Nanobody mutations against a Streptomycetaceae phage protein

The target is a phage protein from Streptomycetaceae, possibly a single domain of it. Its site is mostly helical, with a few loop residues.

Target sequence: MSLGTAHVSRALDVARDWKPPRDLPSERRSSFSIELARAQVWAGLMDDAFESLKAARRVAPQHTREHPWAREDTATLRRLKRADAEELTAFAAWIGAV

Starting nanobody: QVQLVESGGGLVQAGGSLRLSCAASGSTSSILYVGWYRQAPGKQRELVAVILSAGGTAYADSVEGRSTISSDNAKNTVYLQLSSLKPEDTAVYYCNAYARGSGGPGDYDEYWGQGTQVTVSS

Numbering is sequential along each chain, with no antibody scheme. The site includes target Ala11 to Ala15 and Phe32 to Ala43. Nothing here is measured in a lab: structures and outcomes alike are computed predictions. Each trial mutates the parent sequence, the best design so far.

1. What does G56L/D107N do? Result: It comes out far behind in the prediction. In the binder's CDR2, Gly56 only grazes target Phe32 and Glu35, whereas Leu56 rests on Phe32. CDR3 Asn107 keeps the backbone hydrogen bond to target Trp42. Binder Leu47 loses target Arg10, but the contacts hardly explain so large a drop.

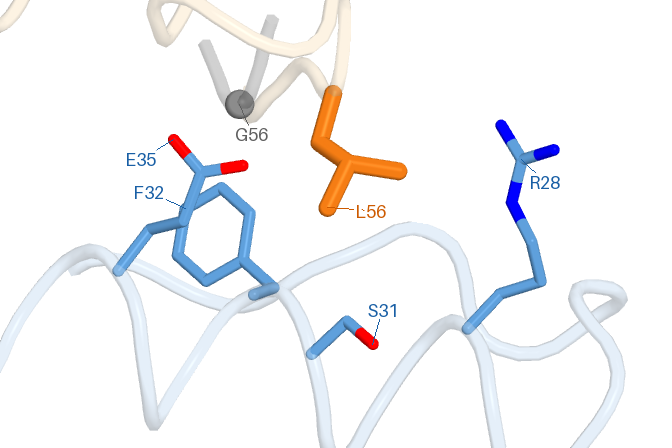
G56L beside target Arg28, Ser31, Phe32 and Glu35, with old side chains gray, new ones orange and target residues blue. Here and below, any dashes link polar atoms that lie close in one sampled model; the discussion ignores those that don't recur across predictions.

2. How does A58P/P105L fare? Result: The prediction puts it behind. CDR2 position 58 trades target Val14 for Phe32. CDR3 Leu105 touches target Val41, Trp42 and Thr76 as proline does, but backbone bonds from binder Gly106 to Val41 and Asp107 to Trp42 disappear. Proline's rigid ring may hold this loop in shape for bonding.

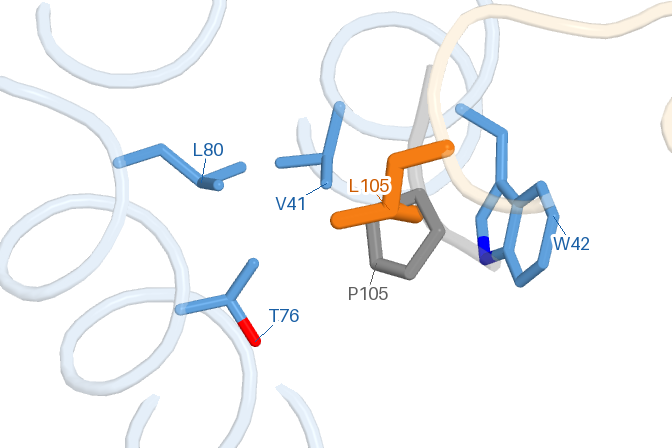
P105L with target Val41, Trp42, Thr76 and Leu80.

3. What about Y33I/Y59F/G106D? Result: It falls far behind, with no reliable pose predicted. In the parent sequence, CDR1 Tyr33 lies against target Ala11 and Leu12, CDR2 Tyr59 is peripheral, and Gly106 bonds to the backbone of target Val41 and Trp42. A side chain at 106 might disturb that close approach, though no mutation is isolated.

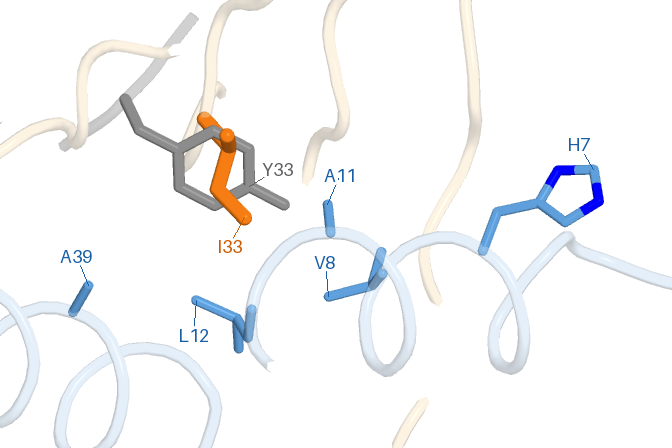
Y33I near target His7, Val8, Ala11, Leu12 and Ala39.

4. What happens with Y33L/D109E? Result: It comes out ahead in the prediction and becomes the parent sequence. Binder Leu33 keeps target Ala11 but lets go of Leu12, and CDR3 position 109 makes no lasting contact as either acid. A smaller aliphatic group may suit this nonpolar patch, but no added contact explains the gain.

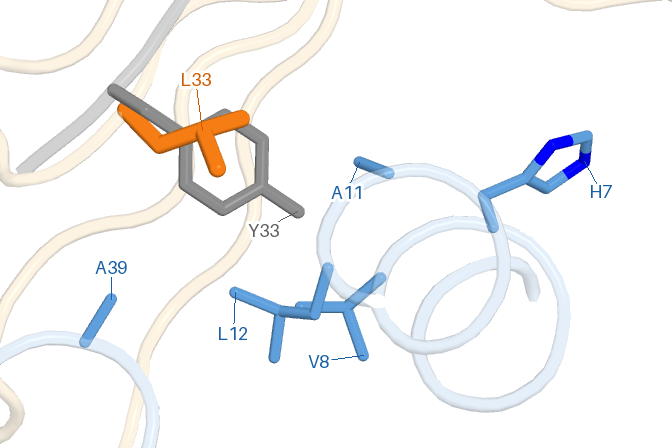
Y33L near target His7, Val8, Ala11, Leu12 and Ala39.

5. Where does R100K/P105L land? Result: Behind the parent sequence in the prediction. CDR3 Lys100 leans on target Trp42 as arginine does, while Leu105 swaps target Thr76 for Leu80. Binder Gly106 again loses its bond to target Val41, suggesting a role for proline, and binder Ala54 loses its bond to target Glu35.

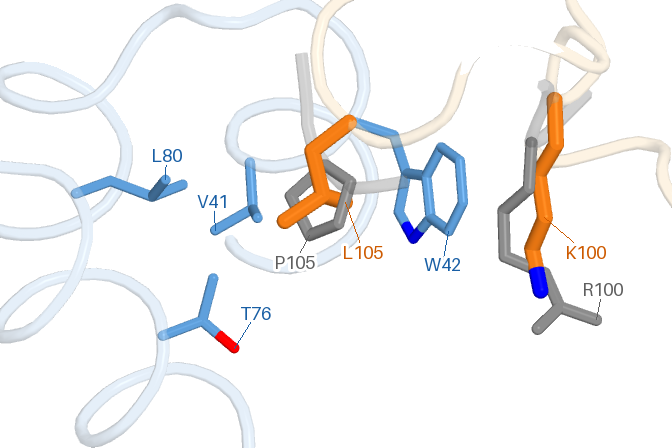
P105L and R100K with target Val41, Trp42, Thr76 and Leu80.

6. How does L52F/G56R/G106F compare? Result: The prediction leaves it far behind, without a trustworthy pose. CDR2 Leu52 sits against target Phe32 and Glu35 in the parent sequence. The other mutations put bulky groups on two glycines close to the target, which could cause crowding, but the three effects cannot be separated.

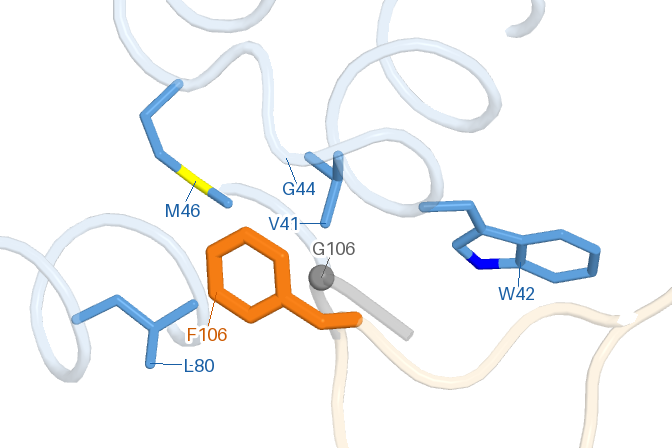
G106F among target Val41, Trp42, Gly44, Met46 and Leu80.

7. What comes of A58L/Y98L/D107Y? Result: It moves ahead in the prediction, and all three mutations carry forward. Binder Leu58 keeps target Trp18 and exchanges Val14 for Ala15 and Phe32. CDR3 Tyr98 has hydrogen bonds to the backbone of target Ala39, Trp42 and Ala43, whereas Leu98 simply touches target Leu12. Binder Tyr107 retains the bond to Trp42, and framework Tyr37 shifts from target His7 to Arg10 and Ala11. A better nonpolar fit may outweigh the lost bonds, though the credit cannot be divided.

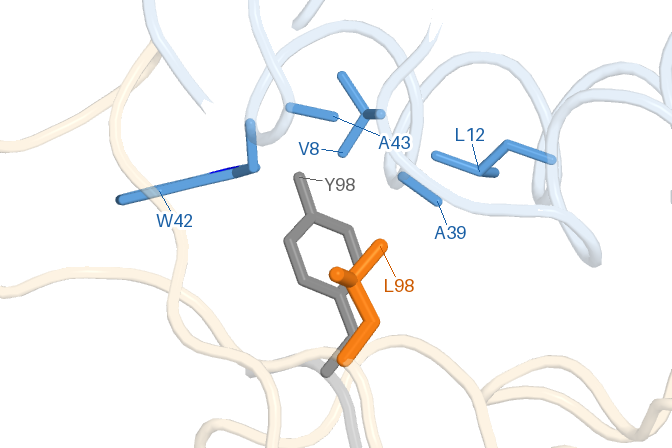
Y98L with target Val8, Leu12, Ala39, Trp42 and Ala43.

8. What is the effect of G56D/P105V? Result: It ends up behind in the prediction. Binder Asp56 keeps glycine's backbone bond to target Glu35 and gains a salt bridge with target Arg28, but its negative charge near Glu35 may offset that. Binder Val105 trades target Thr76 for Val41 and Leu80. Binder Gly55 and Gly106 lose their bonds to Glu35 and Val41, respectively.

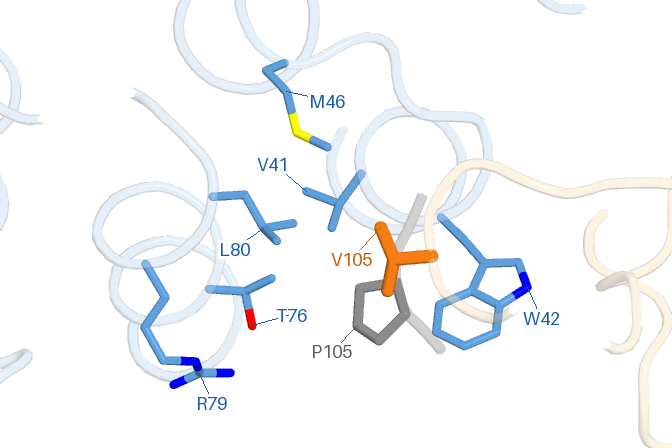
P105V with target Val41, Trp42, Met46, Thr76, Arg79 and Leu80.

9. And L32F/G55L? Result: The predicted outcome is behind the parent sequence. In CDR1, the phenylalanine adds target Ala43 to leucine's contacts with Ala39 and Trp42. CDR2 Leu55 lacks glycine's backbone bond to target Glu35, and binder Ala54 stops resting on target Glu35 and Trp69. Loosening this loop may cost more than the ring adds.

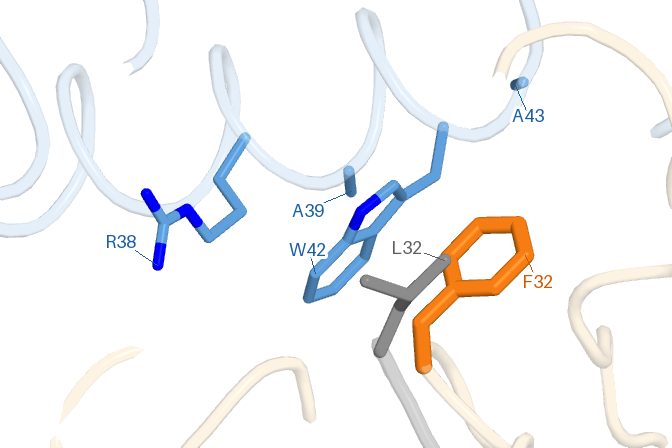
L32F beside target Arg38, Ala39, Trp42 and Ala43.

10. How does R100Q/Y107G do? Result: It comes out about level in the prediction, so the parent sequence stays. Binder Gln100 still lies against target Trp42, and Gly107 preserves the backbone bond to it. Neither the charge at 100 nor the ring at 107 appears essential.

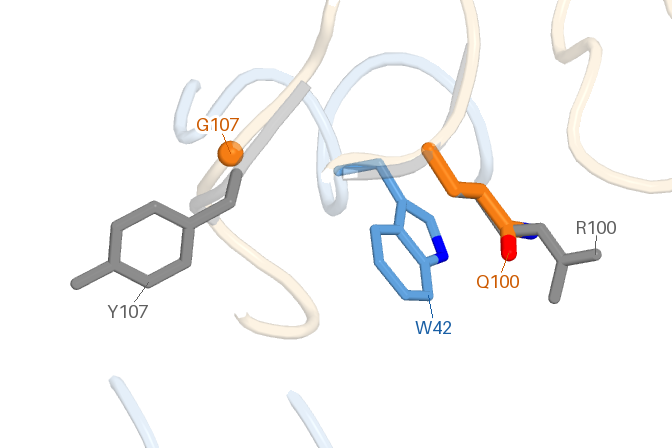
Y107G and R100Q next to target Trp42.

11. What follows from G56R/L58I? Result: It drops far behind, and the prediction finds no dependable pose. In the parent sequence, Gly56 bonds to target Glu35 and Leu58 covers target Ala15, Trp18 and Phe32. Arginine could in principle pair with Glu35, yet both variants carrying it at 56 lose the pose. Its bulk may be responsible, though isoleucine's branching could also matter.

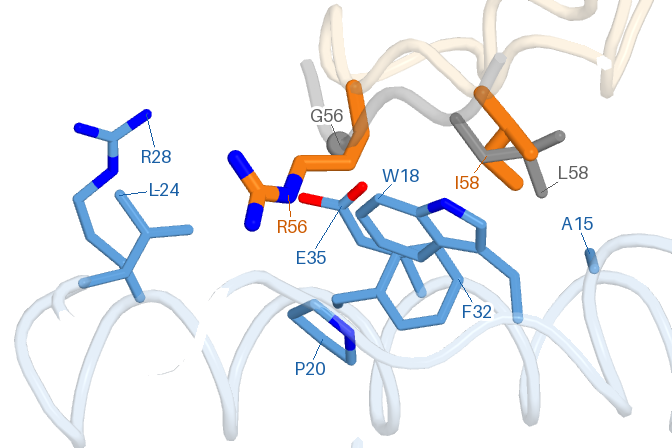
L58I and G56R with target Ala15, Trp18, Phe32 and Glu35 among the residues drawn.

12. What does L33I/Y108K bring? Result: This pair comes out behind in the prediction. Binder Ile33 keeps target Leu12 and exchanges Ala11 for Ala39. CDR3 Lys108 keeps target Ala43 and gains a backbone bond to Trp42, but loses tyrosine's contact with Val8. Binder Tyr37 returns to target His7, and Gly55 loses its bond to target Glu35, suggesting a less favorable seating.

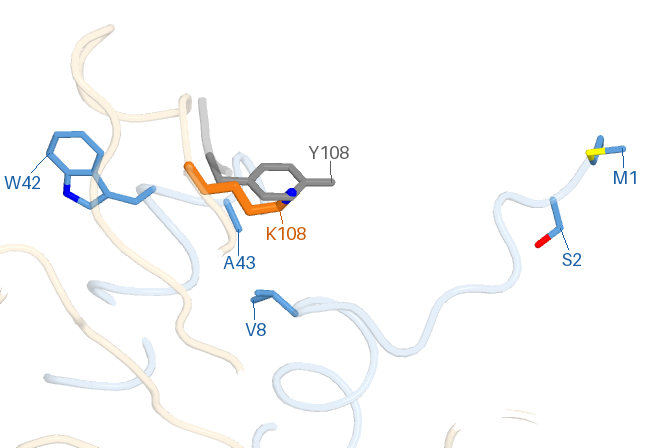
Y108K with target Met1, Ser2, Val8, Trp42 and Ala43.

13. Where does L52Q/R100V/Y107L finish? Result: Far behind in the prediction, with no credible pose. Binder Leu52 normally nestles against target Phe32, Glu35 and Leu36, a largely nonpolar patch where glutamine's amide may fit poorly. The other two mutations alter residues touching target Trp42, so the cause remains open.

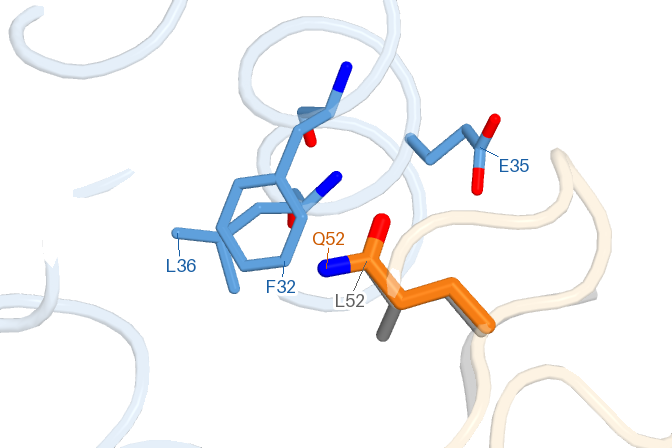
L52Q laid onto the parent sequence's pose, with target Phe32, Glu35 and Leu36.

14. How about P105A/Y107I? Result: The prediction places it far behind. Binder Ala105 leaves target Trp42 and Thr76 and only skims Gly44 and Met46, while Ile107 merely brushes target Ala43. The backbone bonds from 107 to Trp42 and from Gly106 to target Val41 both go. CDR3 seems to slip from its place, perhaps through losing proline or gaining a branched side chain.

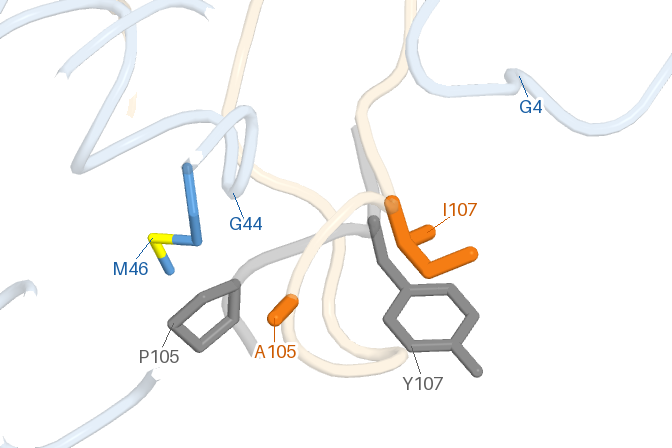
P105A and Y107I, the old binder laid onto the new pose, with target Gly4, Gly44 and Met46.

15. What does L52F/Y59A change? Result: It comes out ahead in the prediction, and both mutations are kept. Binder Phe52 meets the same target Phe32, Glu35 and Leu36 as leucine, perhaps filling the patch more fully, and binder Ser53 gains a backbone bond to Glu35. Position 59 only grazes target Trp18 either way, though removing tyrosine may contribute. This suggests that phenylalanine alone does not explain trial 6.

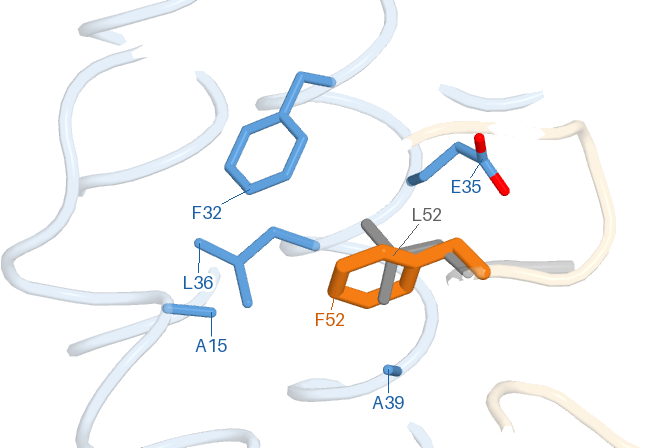
L52F with target Ala15, Phe32, Glu35, Leu36 and Ala39.

16. How does L33V/F52Y/P105V turn out? Result: It trails far behind, and no convincing pose is predicted. Shorter Val33 may miss target Leu12, Tyr52 could bury a hydroxyl near target Phe32 and Leu36, and Val105 replaces the proline on target Trp42 and Thr76. Any of these could contribute.

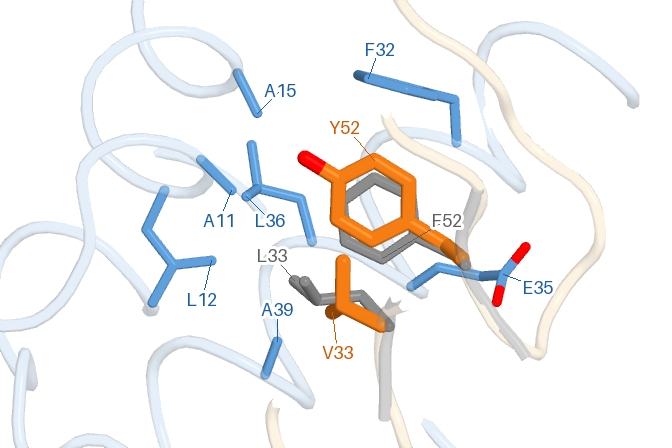
F52Y and L33V laid onto the parent sequence's pose, near target Leu12, Phe32, Glu35 and Leu36.

The best design comes from trial 15 and carries Y33L/L52F/A58L/Y59A/Y98L/D107Y/D109E. It comes out far ahead of the start in the prediction, with a confidently modelled interface.

Final nanobody: QVQLVESGGGLVQAGGSLRLSCAASGSTSSILLVGWYRQAPGKQRELVAVIFSAGGTLAADSVEGRSTISSDNAKNTVYLQLSSLKPEDTAVYYCNALARGSGGPGYYEEYWGQGTQVTVSS

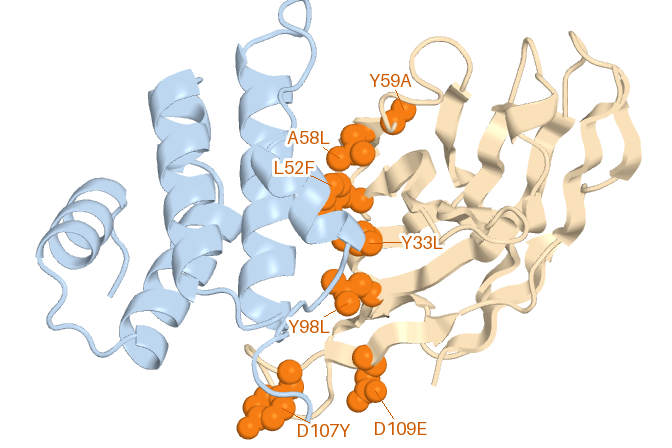
The final complex, with the target pale blue, the binder pale orange and side chains that differ from the start as orange spheres.

What does this target want from a binder? The predictions favor nonpolar side chains on its helices: binder Leu33 and Leu98 on target Leu12, Leu58 on target Ala15 and Trp18, Phe52 on target Phe32 and Leu36, and Leu32 on target Ala39 and Trp42. Framework Tyr37, Leu47 and Val50 gather around target Ala11.

They also favor two sets of backbone hydrogen bonds. Binder residues 53 to 56 surround target Glu35, with glycines at 55 and 56. Binder Gly106 and residue 107 pair with target Val41 and Trp42, apparently supported by Pro105. Glutamine at 100 together with glycine at 107 is tolerated.

The predictions argue against replacing Pro105 or those three glycines, and against polar groups at 52 or isoleucine and valine at 33. Every such variant comes out behind, although each carries other mutations, so these preferences remain inferences.